# Fitting a Nanobody to the Helices of a DUF2249 Protein

How does a binder cover a greasy surface without stranding the charges beside it? This site on a DUF2249 domain-containing protein from Gammaproteobacteria mixes leucine, isoleucine and tryptophan with glutamates on a largely helical face. The hydrocarbon favors burial, while the carboxylates need water or a polar partner.

Target sequence: MGEVLLDVSALEAPEPLQRAIEAALALREGQYLRMHHRMRPVHLYPWLASEGFASDTRRHGEDCEVFIWRQDDTPAQRAAEAAASALPHWRE

Starting nanobody (VHH): QLQLVESGGGLVQAGGSMRLSCAASRNIEIYVMGWHRQAPGKQRELVAKIIFTIATYADSVKGRFTISRDNTKNTVYLQMNSLKVEDTAVYYCAARRISSTRLYWGQGTQVTVSS

Predicted starting complex, target first:
């Protein structure tokens, strides 16, 4: 299983952004990042897109679960989408 | 606006070392900072970039160049060791906020490596 867990929900800005970027850059083939965050990381999304990452943001109670994988990594994408499917979509 | 000013360039013999500095007009903690270079008749190319603590290098400079930052001085450095004649170029400091695609550029500083 290629899941990398990261919980930044207790961290103050800008540390969640730094940790997310570091973890994303460390992803190997077949891995995806699952990040627990107290809020939607709106400043992360443009960086992800510019660096060739895809993401899927889901609700987890009052918090977010953000799934992140390298855009061209099909095994990682499939695994991330499967894990994310157990959670409701964010958008409200 | 973010302003960038490079310094530290000049003439150096092959095999030598040189350190470039880039002073920013504001806090750079949440910026992607980088160095690019342009040799005569060639396209400008990325040499190194740093985001938080993570540095990335062009293959041609790996093991010889080190990018670093001092957020308290709003300054980014490029330490260049084992310099080669092919490293001769104008070196430009570049910056982009993590959340933006807009690049800011410095004026450039000439590095000339003589054999």
């Amino acid at each position: 299983m290629g899941e990398v867990l990261l919980d930044v929900s207790a961290l103050e800005a800008p540390e969640p952004l730094q940790r997310a970027i570091e973890a994303a850059l460390a992803l190997r083939e077949g891995q995806y990042l699952r990040m627990h965050h107290r809020m939607r990381p709106v400043h992360l999304y443009p960086w992800l897109a510019s660096e060739g990452f895809a993401s899927d943001t889901r609700r987890h109670g009052e918090d977010c679960e953000v799934f992140i994988w390298r855009q061209d990594d099909t095994p990682a994408q499939r695994a991330a989408e499967a894990a994310a499917s157990a959670l409701p979509h964010w958008r409200e | 606006q973010l302003q960038l000013v490079e310094s530290g360039g000049g003439l150096v013999q092959a095999g030598g070392s040189m350190r470039l500095s880039c002073a920013a007009s504001r806090n750079i903690e949440i910026y992607v900072m980088g160095w690019h270079r342009q040799a005569p008749g060639k396209q400008r190319e990325l040499v190194a970039k740093i985001i938080f603590t993570i540095a990335t290098y062009a293959d041609s400079v790996k093991g010889r160049f080190t990018i670093s930052r001092d957020n308290t001085k709003n300054t980014v450095y490029l330490q260049m060791n084992s310099l080669k004649v092919e490293d001769t170029a104008v070196y430009y400091c570049a910056a982009r906020r993590i959340s933006s695609t807009r690049l800011y550029w410095g004026q450039g500083t000439q590095v000339t490596v003589s054999s």

Residues are numbered sequentially along each chain, without an antibody numbering scheme. Nothing here is measured in a laboratory: every structure and outcome is computed. Each variant is built on the best design so far, called the baseline, and compared with it.

## 1. E29F/I54K

Problem: Is E29F/I54K worth pursuing for binding?

Solution: No, it is predicted to bind worse, and the baseline stays. The binder's Glu29, in CDR1, only grazes target Pro14, while its Ile54, in CDR2, rests against target Ile21, Glu22 and Leu25. The variant has no reliable placement. Lysine may suit that partly greasy patch poorly, but either replacement could be responsible.

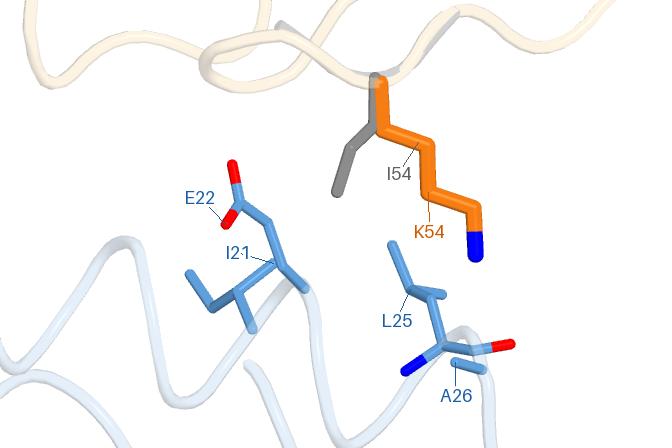
I54K overlaid on the earlier pose, with the old side chain gray, the new one orange, and target Ile21, Glu22, Leu25 and Ala26 blue. Here and below, any dashes link polar atoms that lie close in one sampled model; the text counts only contacts that most of the models share.

## 2. I51V

Problem: Does I51V still hold onto the target as well as before?

Solution: Yes, and it is predicted to hold better, so it becomes the baseline. In CDR2, binder Ile51 contacts target Ile21 and Trp47; valine, one carbon smaller, keeps only Ile21. Improving while losing a contact suggests that space here is tight.

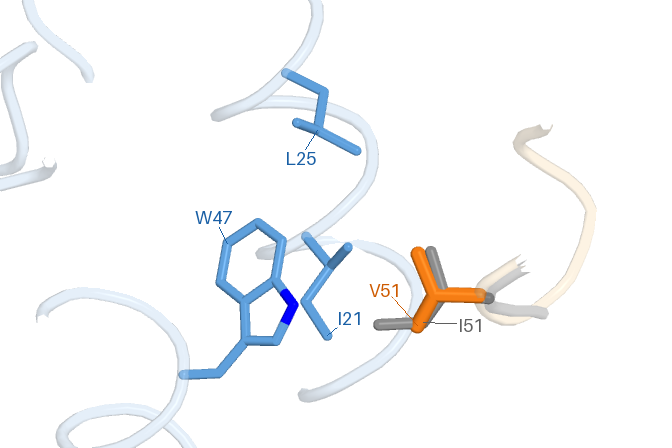
I51V beside target Ile21, Leu25 and Trp47.

## 3. S99L

Problem: S99L would impair recognition of the target. True?

Solution: True, predicted recognition suffers badly, so serine stays. Binder Ser99, in CDR3, lies against target His43, and with leucine no convincing complex emerges. A bulky, nonpolar group may not fit there.

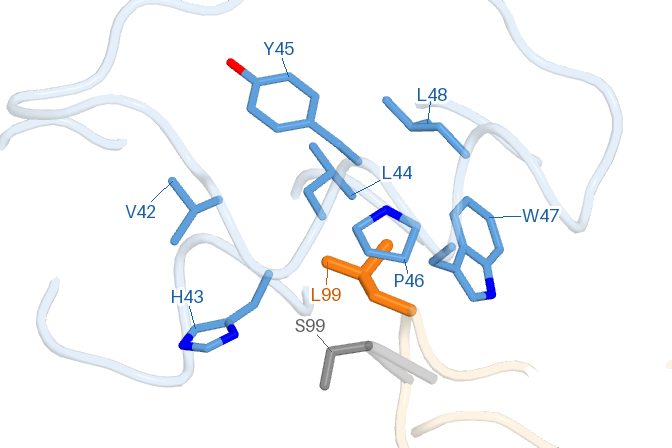
S99L overlaid on the earlier pose, near target His43, Pro46 and Trp47.

## 4. V51Y/R96H

Problem: Is V51Y/R96H a promising route to binding?

Solution: No, modelled binding is far worse, and the pair is dropped. Binder Val51 meets target Ile21, while binder Arg96 hydrogen-bonds to target Ser50 and forms a salt bridge with target Glu51. The variant cannot be placed with confidence. Crowding by tyrosine and loss of arginine's charge are both plausible causes.

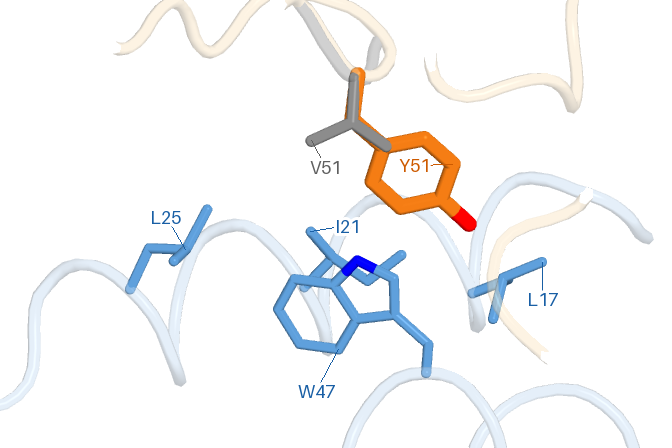
V51Y overlaid on the earlier pose, among target Leu17, Ile21, Leu25 and Trp47.

## 5. T101L

Problem: Does T101L keep the baseline's grip?

Solution: Yes, it is expected to hold about as well, and without a gain it is not adopted. Binder Thr101, in CDR3, has no consistent partner, whereas leucine reaches target Ser50. An added contact need not improve a design.

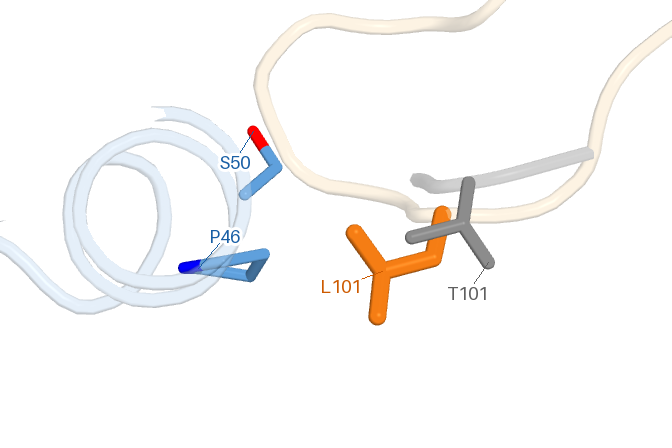
T101L beside target Pro46 and Ser50.

## 6. V51F

Problem: Is it true that V51F would impair recognition?

Solution: Yes, computed recognition falls sharply, and valine stays. Binder Val51 sits against target Ile21, but phenylalanine leaves the binding arrangement unresolved. Since valine outperforms even isoleucine, an aromatic ring is probably too large.

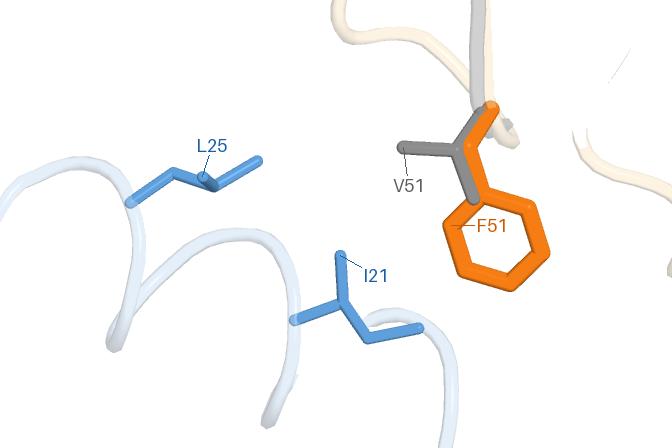
V51F overlaid on the earlier pose, near target Ile21 and Leu25.

## 7. R97D/T101L

Problem: Does R97D/T101L deserve pursuing?

Solution: Yes, it is predicted to bind better, and both replacements join the baseline. Unlike threonine, binder Leu101 lies against target Pro46 and Ser50. Binder position 97 has no lasting contact as arginine or aspartate. Elsewhere, binder Ile30 gains contact with target Pro14, and binder Arg96 loses its bonds to target Ser50 and Glu51.

Because T101L alone makes little difference, R97D appears to matter, by itself or together with leucine. The charge reversal might shift CDR3, though the contacts do not establish this.

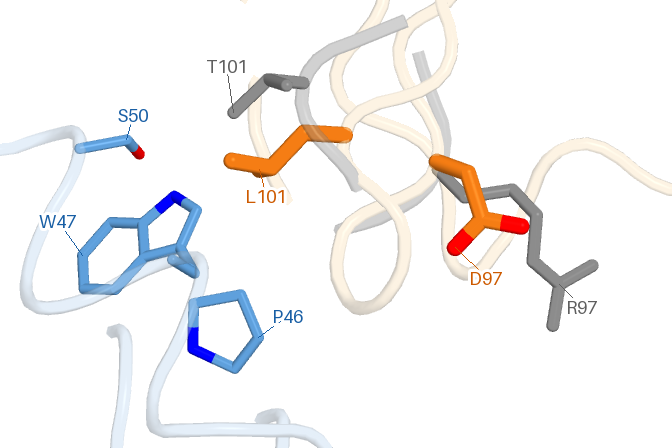
R97D/T101L with target Pro46, Trp47 and Ser50.

## 8. T53L/I54W

Problem: Does T53L/I54W hold on as well as the baseline?

Solution: No, its predicted hold is much weaker, so neither replacement is kept. Binder Thr53 hydrogen-bonds to target Glu22, and binder Ile54 leans on target Leu25. The variant finds no dependable fit. Leucine cannot supply the hydroxyl and tryptophan adds considerable bulk, so either could be costly.

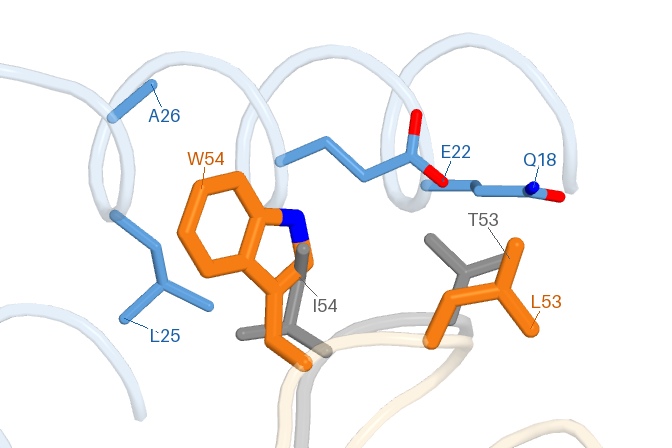
T53L/I54W near target Gln18, Glu22, Leu25 and Ala26.

## 9. K49R/I98L

Problem: K49R/I98L would harm recognition. True or false?

Solution: True, modelled recognition is far poorer, and the baseline stands. Binder Lys49 forms a salt bridge with target Glu51, while binder Ile98 nestles among target Leu17, Ile21 and Trp47. The variant's contacts are too uncertain to read. Charge and hydrophobicity are preserved, which suggests that shape matters at one or both positions.

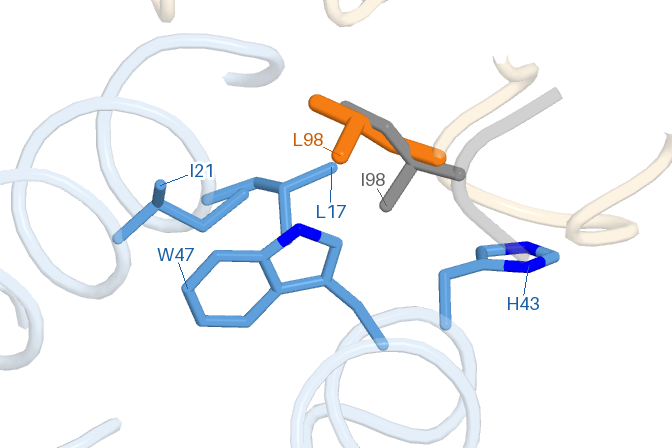
I98L among target Leu17, Ile21, His43 and Trp47.

## 10. V51Y/T53S

Problem: Is V51Y/T53S worth taking further?

Solution: No, it is expected to bind far worse and is set aside. Binder Val51 touches target Ile21 and binder Thr53 bonds to target Glu22, but the variant yields no trustworthy arrangement. Serine retains a hydroxyl, so tyrosine is the likelier cause given V51F, although T53S is not tested alone.

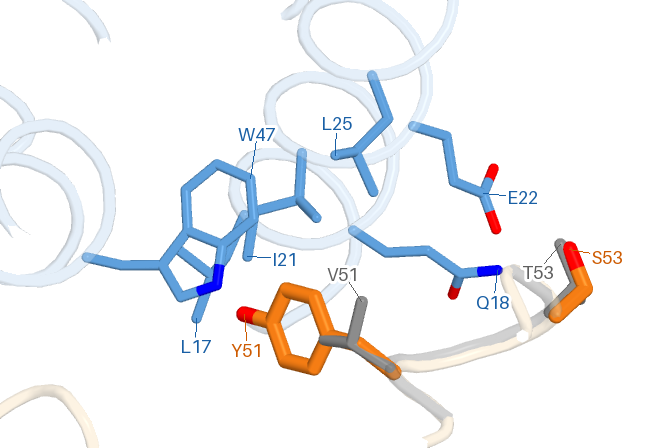
V51Y/T53S overlaid on the earlier pose, near target Ile21, Glu22 and Trp47.

## 11. I54V/T56S

Problem: Does I54V/T56S maintain the hold on the target?

Solution: Yes, the predicted hold improves, making this the baseline. Binder Ile54 contacts target Leu25, whereas valine meets both Leu25 and Glu22. Binder Thr53 also gains a backbone hydrogen bond to that glutamate, and binder position 56 has no regular contact before or after. The smaller valine may let CDR2 settle closer, but the gain belongs to the pair.

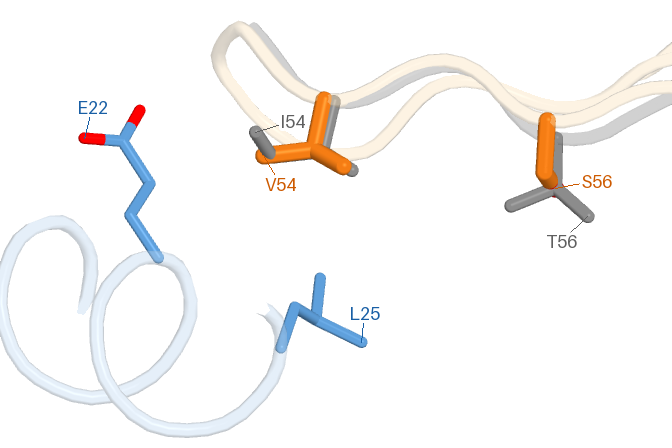
I54V/T56S with target Glu22 and Leu25.

## 12. K49P/L101Y

Problem: Would K49P/L101Y impair recognition?

Solution: Yes, severely in the prediction, and both replacements are discarded. Binder Lys49 pairs with target Glu51, and binder Leu101 covers target Pro46 and Ser50. No clear binding mode emerges for the variant. Proline removes the charge and may distort the backbone, while tyrosine could add a penalty of its own.

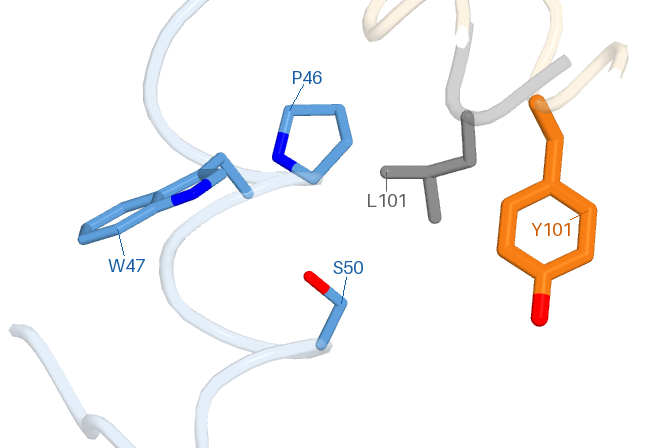
L101Y overlaid on the earlier pose, near target Pro46, Trp47 and Ser50.

## 13. V51L

Problem: Should we pursue V51L for binding?

Solution: No, computed binding is far worse, so valine remains. Binder Val51 fits against target Ile21, yet with leucine the complex becomes uncertain. Leucine is longer and branches farther from the backbone. Together with the isoleucine and aromatic results, this suggests a preference for a small, beta-branched side chain.

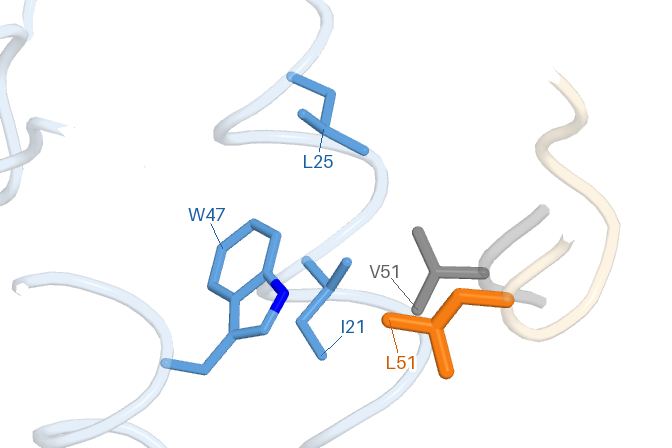
V51L beside target Ile21, Leu25 and Trp47.

## 14. V32T/S100T

Problem: Does V32T/S100T grip the target as well as before?

Solution: Yes, and the modelled grip is better still, so both replacements are carried forward. Binder position 32, in CDR1, only brushes target Trp47 as either valine or threonine. Binder position 100 has no persistent contact in either form. The contacts do not explain this gain.

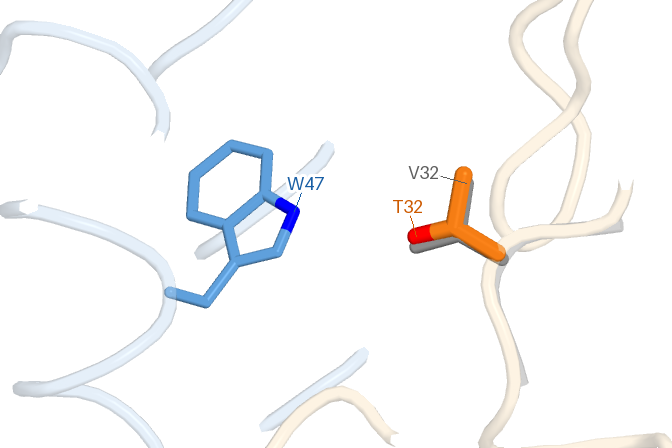
V32T beside target Trp47.

## 15. S99Q/L101Y

Problem: S99Q/L101Y would weaken recognition. True?

Solution: True, predicted recognition is far worse, and the baseline is unchanged. Binder Gln99 contacts target His43, as serine does. Binder Tyr101 touches and hydrogen-bonds to target Ser50 but lacks leucine's contact with target Pro46. That lost packing, or extra bulk at position 99, may outweigh the new bond.

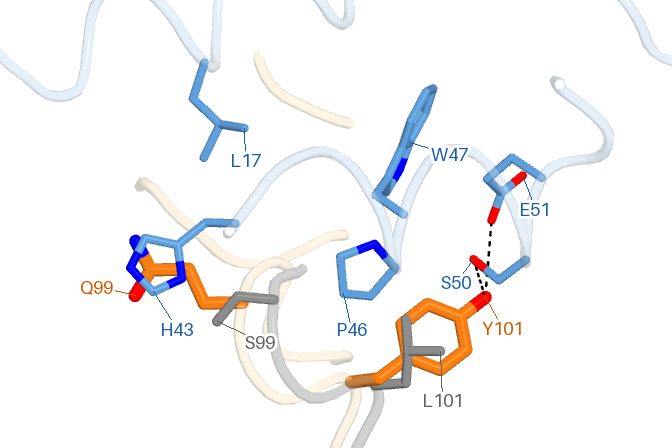
S99Q/L101Y near target His43, Pro46, Trp47 and Ser50.

## 16. T53Y/L101I

Problem: Is T53Y/L101I worth pursuing?

Solution: No, it is predicted to bind worse and is not kept. Binder Tyr53 only skims target Gln18, giving up threonine's hydrogen bonds to target Glu22. Binder Phe52 and Val54 also lose contact with that glutamate. Binder Ile101 retains target Pro46 but loses Ser50. The losses around Glu22 are a plausible cause, though the replacements are not separated.

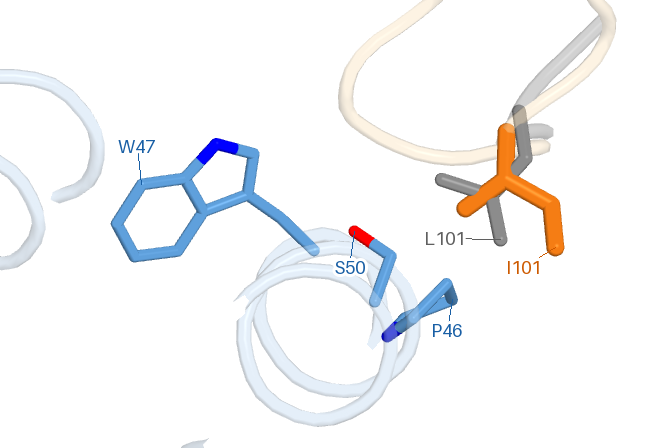
L101I beside target Pro46, Trp47 and Ser50.

## What this target wants

The best design is variant 14, which carries V32T/I51V/I54V/T56S/R97D/S100T/T101L relative to the start. It is predicted to bind far better than the starting nanobody, with moderate confidence in the modelled interface.

Final sequence: QLQLVESGGGLVQAGGSMRLSCAASRNIEIYTMGWHRQAPGKQRELVAKIVFTVASYADSVKGRFTISRDNTKNTVYLQMNSLKVEDTAVYYCAARDISTLRLYWGQGTQVTVSS

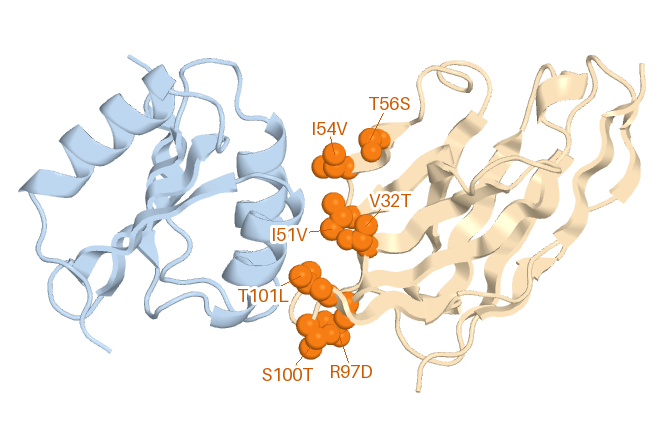
The whole final complex, with the target pale blue, the binder pale orange, and side chains that differ from the start as orange spheres.

The predictions favor a closely fitted hydrophobic center built from CDR2 and CDR3. Binder Val51 supplies a small, branched side chain against target Ile21. Binder Phe52, never varied, spreads its ring over target Leu17, Gln18, Ile21 and Glu22, and binder Ile98 meets target Leu17, Ile21 and Trp47. Aliphatic groups extend this surface: binder Val54 on target Glu22 and Leu25, and binder Leu101 on target Pro46 and Ser50.

They also favor keeping polar partners for the glutamates, with the positive charge of binder Lys49 at target Glu51 and the hydroxyl of binder Thr53 at target Glu22. Beside target His43, the small binder Ser99 is preferred.

The clearest things to avoid are side chains larger than valine at binder position 51 and leucine at 99. Paired replacements also caution, less directly, against bulk at 53 and 54, tyrosine at 101, and changes to Lys49 or Ile98. On this surface, the predictions generally favor compact side chains that fit over larger ones that offer more area.